The target is the tRNA threonylcarbamoyladenosine biosynthesis protein TsaE.

Target sequence: MNRHLATEADTLALGAALAQGLVPGMVIYLCGQLGAGKTTLARGVLRGLGYAGRVKSPTFALVELYKLSRLYLYHFDFYRFDDPHELRDAGLREYFNPDSVCLVEWPEKAAGLPAADMRILMQVAGTGRRVEIFTETEAGRSCLDRLKH

Starting minibinder: GPPTLAEAKEAFAEALEAAEDDSEEAHEAVFEALEEVLDLLESSEQFLEFMRLISGPDLFGLRYVVLRRARKRGDPDATREARRILRQ

Folding the sequences together gives this model.
């Protein structure tokens, strides 16, 4: 899928639509340059799953946990993670489990991550954004198919 | 003149408080201020002391940056203690 997002509201709406197809156990990579809208997309997903609180960037926490009515969601930001072999030492591997959805910003900064079900590439395009979505698994394809509805 | 350790720590605390707005500029200022503190630390004990001041699950990633810098000093006992502190 390839789509233009003219505004921040369009990015939030895409996130909310994506949320409808998420099932526990899914890993989603959010790729793109700094400022491309990855955290805004994640905020849209959380709002689409019914989270009403403040969604903070996980920049300082490395991971933010959200307990939602039908799943747990972990939002990672590996931007400052510069040793690809330290995932185990940081104790983060346990967050990737069958009961959770993981949204992973800057996945290329960490080694040993599970393969993604879906990869979302976000790019600055003038005053808006361009998004491309790639699916790697049946869960990812099913989620993308629901997004089109 | 160059900042003292105490001045650098205060600048870091101020940057962290200002980052409540969650802007990318404010986040970058926190990491820049953090690096300034870390550049002024001279011993493993100073790294561990500073790391203990960065408390709570919300700041785990900042503690991780401190651990990374402490590990580069090549002190395995201090590195082991820093890993213990990281998870607090």
């Amino acid at each position: 899928m390839n789509r233009h997002l003219a505004t921040e509201a369009d990015t939030l709406a895409l996130g909310a639509a994506l949320a409808q197809g998420l099932v526990p156990g899914m890993v989603i990579y959010l790729c793109g340059q700094l400022g491309a809208g990855k955290t805004t997309l994640a905020r849209g997903v959380l709002r689409g799953l019914g989270y009403a609180g403040r969604v903070k960037s996980p920049t300082f926490a490395l991971v933010e946990l959200y307990k939602l009515s039908r799943l747990y969601l972990y939002h990672f930001d590996f931007y400052r993670f510069d040793d690809p072999h330290e995932l185990r030492d940081a104790g983060l591997r346990e967050y990737f489990n069958p009961d959770s959805v993981c949204l992973v910003e800057w996945p290329e900064k960490a080694a040993g991550l599970p393969a993604a079900d879906m990869r979302i590439l976000m790019q600055v395009a003038g005053t808006g954004r361009r998004v491309e979505i790639f699916t790697e698994t049946e869960a990812g394809r099913s989620c993308l198919d629901r997004l089109k509805h | 003149g160059p900042p003292t350790l105490a001045e650098a720590k205060e600048a870091f605390a101020e940057a962290l408080e200002a980052a409540e707005d969650d802007s990318e500029e404010a986040h970058e200022a926190v990491f820049e201020a953090l690096e300034e503190v870390l550049d002024l630390l001279e011993s493993s004990e100073q790294f561990l002391e500073f790391m203990r001041l960065i408390s709570g699950p919300d700041l785990f990633g900042l503690r991780y940056v401190v651990l990374r810098r402490a590990r580069k000093r090549g002190d395995p006992d201090a590195t082991r203690e820093a890993r213990r502190i990281l998870r607090q």

Nothing here is measured in the lab: a model predicts every structure, and its assessment of the interface decides each effect.

## Candidate 1

D22S+F60Y is predicted to be deleterious. In the starting binder, loop residue Asp22 hydrogen bonds to the backbone of target Ser57, while Phe60 in helix 4 rests against target Leu62 and Ala90. The variant has no reliable placement on the target. Serine may fall short of the backbone, or the tyrosine hydroxyl may suit a nonpolar patch poorly, but the two effects cannot be separated.

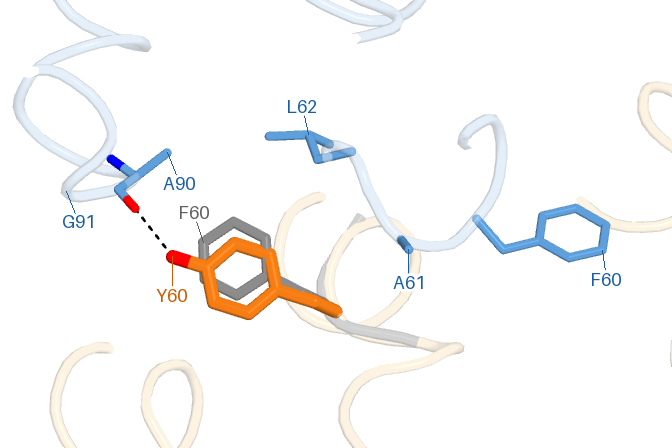
F60Y near target Phe60, Ala61, Leu62 and Ala90, with the old side chain in gray, the new one in orange and target residues in blue. Dashes in these pictures mark polar contacts in a single prediction; only those that persist from model to model count as bonds in the text.

## Candidate 2

F31Y leaves predicted binding essentially unchanged. Binder Phe31, in helix 2, lies against target Thr59, Phe60 and Arg80. Tyrosine keeps the latter two contacts and hydrogen bonds to the Thr59 backbone. The site appears to accept a hydroxyl without clear gain here, and the starting design stays in place.

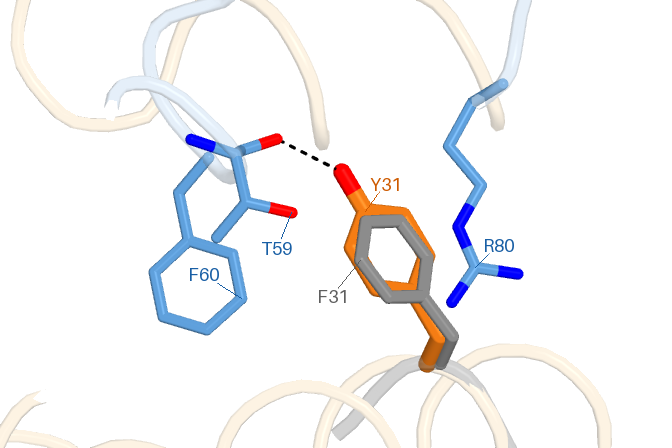
F31Y with target Thr59, Phe60 and Arg80.

## Candidate 3

P57A is computed to be strongly unfavorable. Binder Pro57 sits in a loop and only grazes target Ala61, yet with alanine the model finds no dependable binding pose. So slight a contact does not explain the loss. Proline's rigidity may shape the loop so that neighboring Asp58 can form its backbone hydrogen bond with target Ala61.

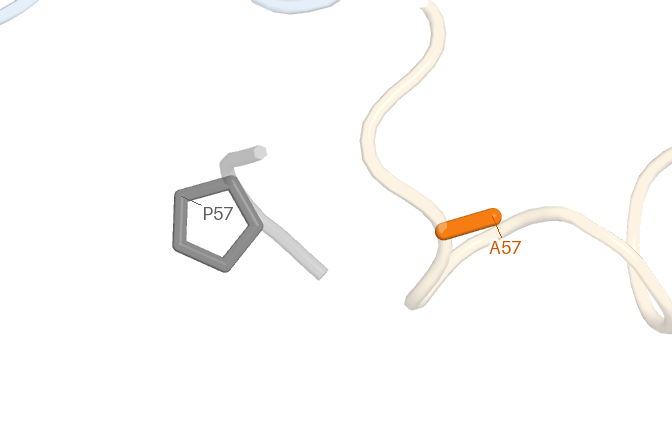
P57A laid onto the earlier design's pose, with no target residue close enough to be drawn.

## Candidate 4

E24D is predicted to be neutral. Binder Glu24, in helix 2, touches target Leu34, and the shorter aspartate does the same while keeping the negative charge. The extra length of glutamate seems to matter little, and the change is not adopted.

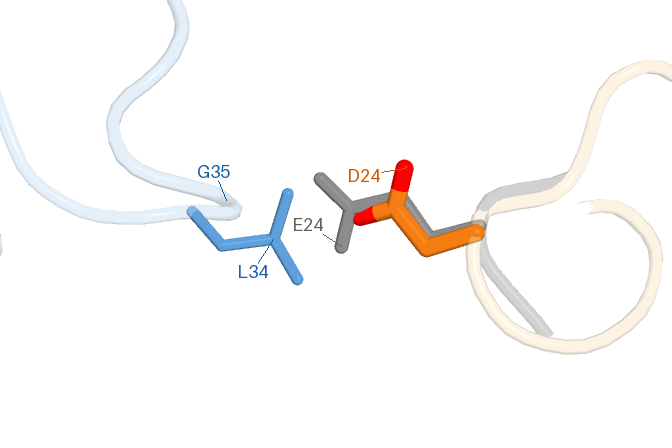
E24D beside target Leu34 and Gly35.

## Candidate 5

With Y64M, predicted binding is improved. Binder Tyr64, in helix 4, contacts target Phe81 and Glu86 and hydrogen bonds to the latter. Methionine gives up that bond and settles against Glu86 and Ala90, while binder Leu67 gains contact with target Asp89. A flexible nonpolar chain may let this helix fit the surface better than a rigid ring does. This becomes the best design so far.

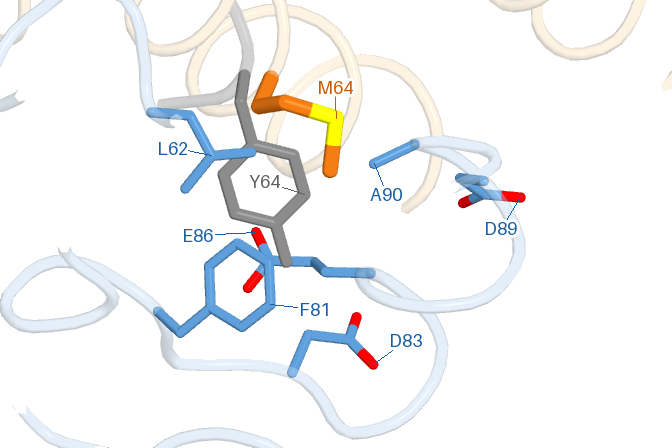
Y64M among target Leu62, Phe81, Glu86, Asp89 and Ala90.

## Candidate 6

H27T reduces predicted binding. In the best design so far, His27 of helix 2 lies against target Thr59 and Phe60 and hydrogen bonds to Thr59. Threonine keeps both contacts without the bond, and binder Asp22 loses its hold on the target Ser57 backbone. New hydrogen bonds from binder Phe60 and Arg87 to the backbones of target Phe60 and Arg88, respectively, apparently do not compensate.

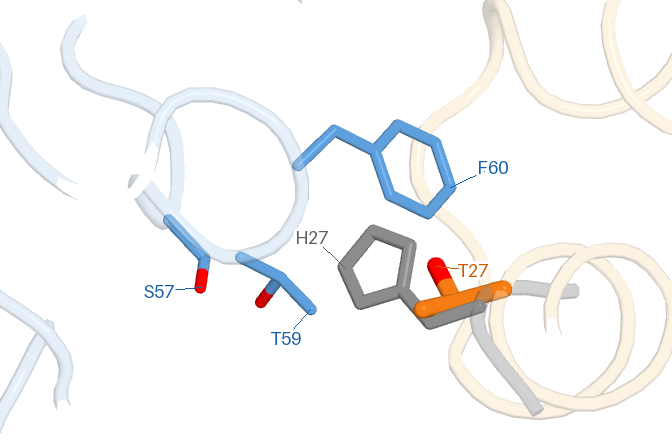
H27T with target Ser57, Thr59 and Phe60.

## Candidate 7

P57W+R68K is predicted to be strongly deleterious. Binder Arg68, in helix 4, hydrogen bonds to the target Arg80 backbone, touches Asp82 and forms a salt bridge with Glu86. Lysine retains the charge but lacks the broad guanidinium group that can serve several partners. The variant cannot be docked with confidence, and since replacing binder Pro57 alone is already very costly, the lysine's share is unknown.

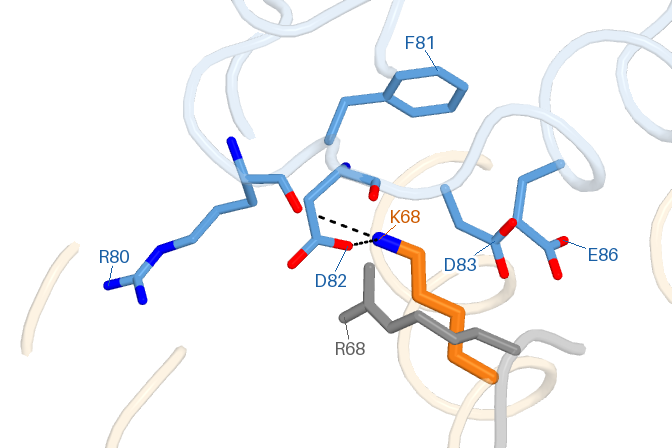
R68K near target Arg80, Asp82, Asp83 and Glu86.

## Candidate 8

R71H is computed to be unfavorable. Binder Arg71, in helix 4, forms salt bridges with target Asp83 and Asp89. Histidine, shorter and mostly uncharged, makes only a glancing contact with Asp83. Losing those charge pairs with nothing in return plausibly accounts for the drop in this setting.

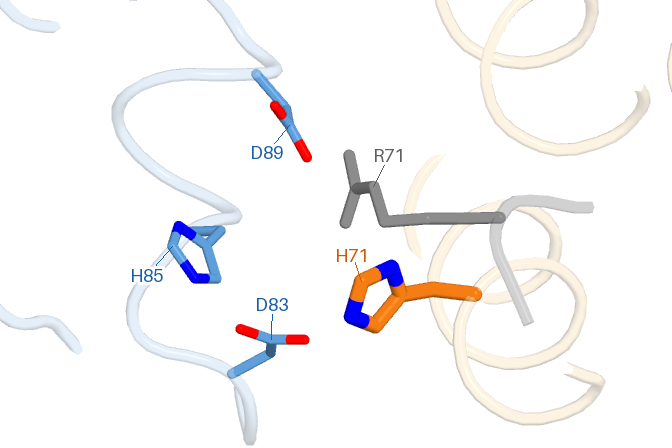
R71H near target Asp83, His85 and Asp89.

## Candidate 9

Predicted binding is reduced by H27Y. The larger ring reaches target Ser57 as well as Thr59 and Phe60, but it lacks the histidine's hydrogen bond to Thr59. As with threonine, binder Asp22 also lets go of the target Ser57 backbone. Histidine may be the right size to fill this spot while leaving that neighboring bond intact.

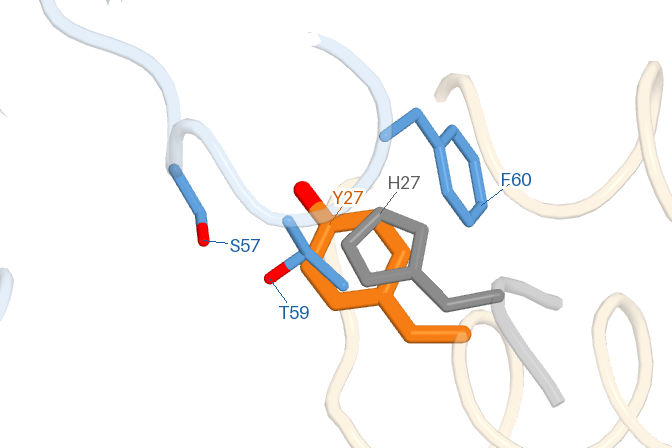
H27Y with target Ser57, Thr59 and Phe60.

## Candidate 10

E24P+L67K is predicted to be deleterious. Binder Glu24 now only brushes target Leu34 and Gly35, and proline makes no lasting contact there. In helix 4, lysine turns binder Leu67's contact with target Asp89 into a salt bridge. Proline could disturb helix 2, or an exposed charge pair could be worth less than leucine's packing; neither change is tested alone.

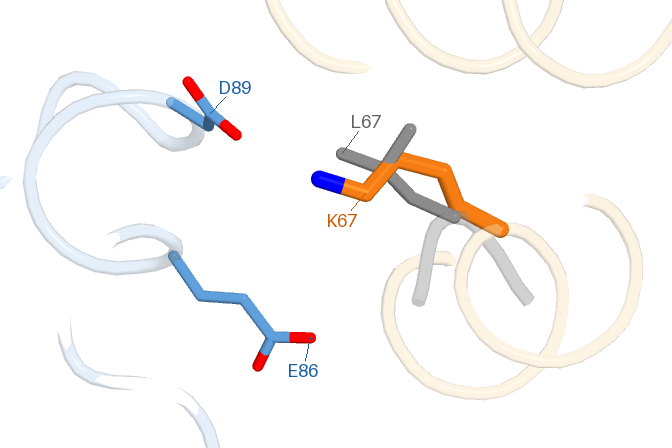
L67K beside target Glu86 and Asp89.

## Candidate 11

The pair L59R+R68H is computed to be unfavorable. At binder loop position 59, leucine skims target Phe60, and arginine adds only a faint contact with Ala61. Binder His68 touches target Asp83 and hydrogen bonds to Glu86, but loses arginine's salt bridge and its bond to the Arg80 backbone. Binder Leu67 also leaves target Asp89. Weaker anchoring of helix 4 may outweigh the relief of binder Asp58 moving away from like-charged target Glu64, though either change could be responsible.

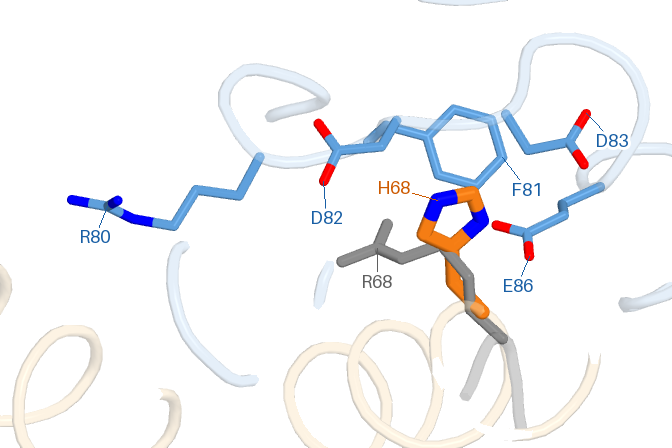
R68H near target Arg80, Asp82, Asp83 and Glu86.

## Candidate 12

F31Y+R71H is predicted to be beneficial. Binder Tyr31 again hydrogen bonds to the target Thr59 backbone, while His71 gives up arginine's salt bridges and just grazes target Asp89. Binder Met64 shifts from target Glu86 toward Leu87 and Asp89, binder Val65 meets target Phe81, and binder His27 loses its bond to target Thr59.

Separately, F31Y is neutral in the starting design and R71H is unfavorable alongside Met64, so the benefit seems to depend on the combination. A slight reseating of helix 4 is possible, but the contacts do not settle the cause. Both changes join Y64M in the best design so far.

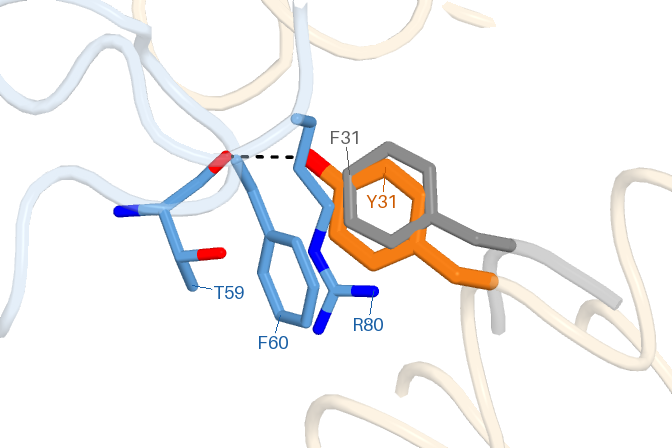
F31Y with target Thr59, Phe60 and Arg80.

## Candidate 13

G61M improves predicted binding. Binder Gly61, in helix 4, offers only a backbone hydrogen bond to target Phe60. Methionine preserves it and extends among target Phe60, Leu62, Arg80 and Phe81, probably filling a largely nonpolar space that glycine leaves empty.

Binder Phe60 gains a backbone bond to target Phe60 and a contact with Ala61, and binder Glu24 bonds to the target Gly35 backbone. In exchange, target Phe60 loses its contact with binder Leu16 and its backbone bond with binder Leu62, and binder Met64 leaves target Leu87. G61M is carried forward in the best design so far.

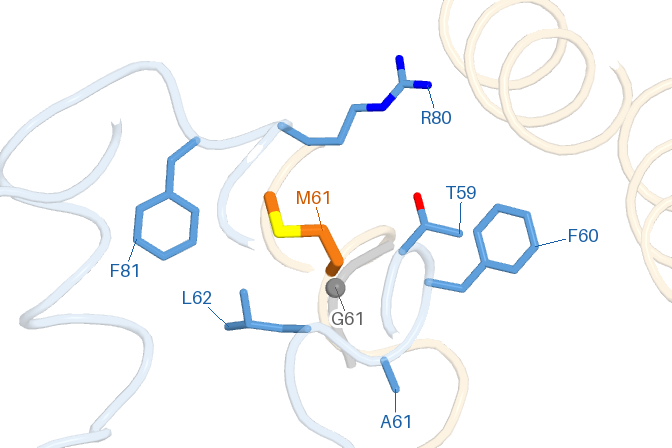
G61M among target Phe60, Leu62, Arg80 and Phe81.

## Candidate 14

Y31R is computed to be strongly unfavorable. Binder Tyr31 supplies a ring against target Phe60 and Arg80 and a hydrogen bond to the Thr59 backbone; with arginine, no credible complex emerges. The change removes the aromatic ring and would put a positive charge beside target Arg80, and both may contribute.

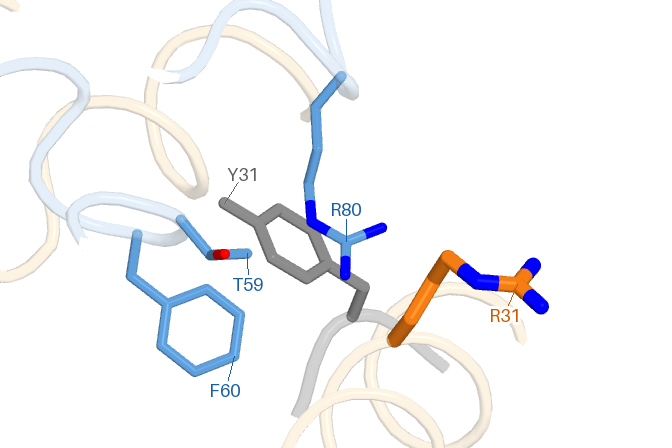
Y31R near target Thr59, Phe60 and Arg80.

## Candidate 15

With M64K+L67Y, predicted binding is reduced. Binder Met64 spans target Phe81, Glu86, Asp89 and Ala90, whereas lysine makes just a salt bridge with Glu86. Binder Tyr67 fails to keep leucine's contact with target Asp89.

Binder Asp22 and Arg68 gain salt bridges with target Arg43 and Asp82, respectively. However, binder Arg68 loses the target Arg80 backbone, binder Arg83 loses target Asp89, and binder Phe60 loses target Ala61. The charge pairs seem a poor trade for close packing, although neither change can be singled out.

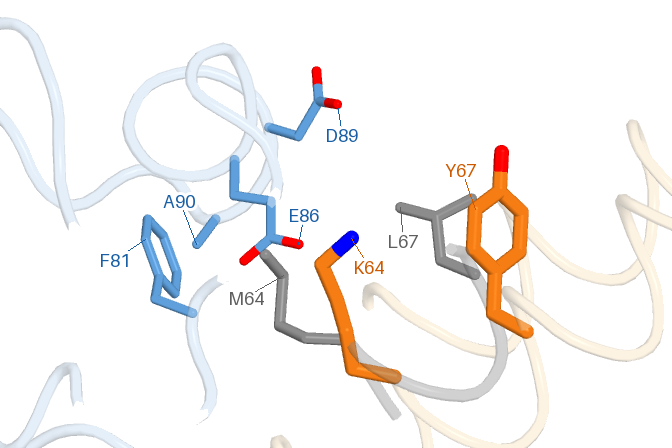
M64K+L67Y near target Phe81, Glu86, Asp89 and Ala90.

## Candidate 16

Y31A sharply reduces predicted binding. Alanine hardly reaches target Arg80 and loses tyrosine's interactions with Thr59 and Phe60. Binder Ala19 also separates from target Phe60, and binder Phe60 from target Ala61. New polar links from binder Arg68 to target Asp82 and from binder Arg87 to the target Asp89 backbone do not rescue it. Since alanine adds no charge, losing the ring appears sufficient for a large penalty.

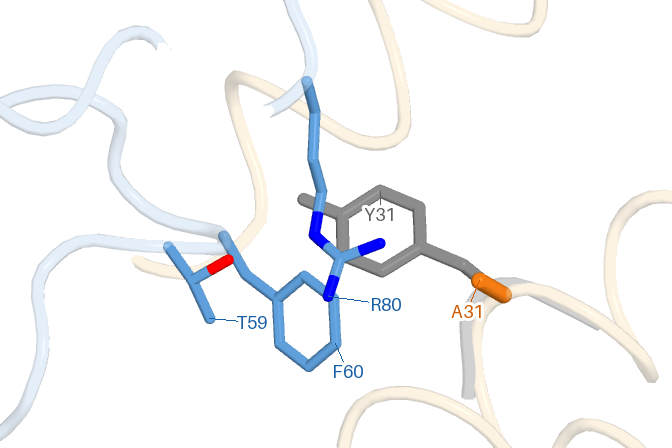
Y31A with target Thr59, Phe60 and Arg80.

## Candidate 17

Y31K+D58E is predicted to be strongly deleterious. Lysine removes the binder's ring from beside target Phe60 and Arg80. Binder loop residue Asp58 bonds backbone to backbone with target Ala61 and lies near target Glu64, and glutamate keeps that potentially repulsive charge. The model gives no trustworthy arrangement for the complex. The other nonaromatic replacements at position 31 suggest that lysine could explain the loss, leaving the effect of D58E unresolved.

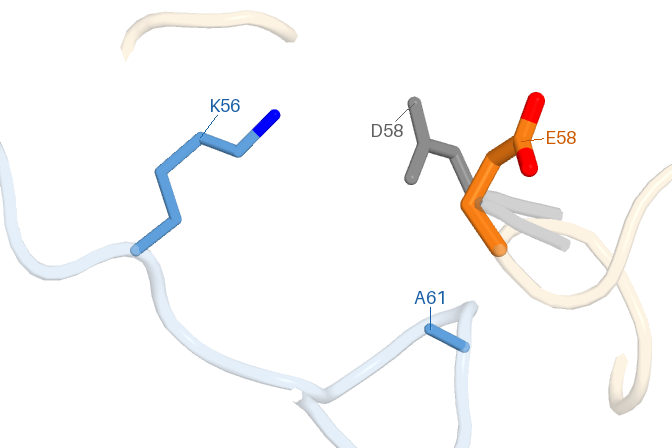
D58E near target Lys56 and Ala61.

## The resulting design

The best design overall is candidate 13, which carries F31Y+G61M+Y64M+R71H. Its predicted binding is greatly improved over the starting design, and its interface is modelled with confidence.

Final sequence: GPPTLAEAKEAFAEALEAAEDDSEEAHEAVYEALEEVLDLLESSEQFLEFMRLISGPDLFMLRMVVLRRAHKRGDPDATREARRILRQ

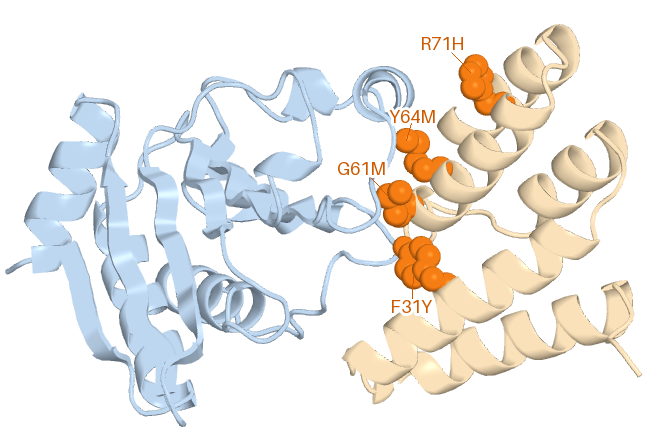
The whole final complex, with the target in pale blue, the binder in pale orange and the side chains that differ from the start as orange spheres.

## What the predictions favor for TsaE

The predictions favor a binder that surrounds target Phe60, here with Ala19, His27, Val30, Tyr31, Met61 and Leu62. Binder position 31 needs an aromatic ring, and histidine is preferred at 27 over threonine or tyrosine. Methionine at 61 fills the space toward target Leu62 and Phe81, and methionine at 64 covers the neighboring surface around Phe81 and Ala90. Pro57 is worth keeping despite its minimal contact, probably for loop shape.

Around this core, the favored design holds target backbone groups through binder Asp22, Asp58 and Arg68, and pairs binder Glu20, Glu28, Arg68 and Arg83 with target Arg54, Arg80, Glu86 and Asp89, respectively. These contacts, like those of binder Phe60 and Leu67, are present in the best design but not tested in isolation. Histidine at 71 is favored only together with Tyr31.

The predictions argue against small or positively charged residues at binder position 31, against replacing Pro57, and, more tentatively, against trading the nonpolar packing of helix 4 for additional salt bridges.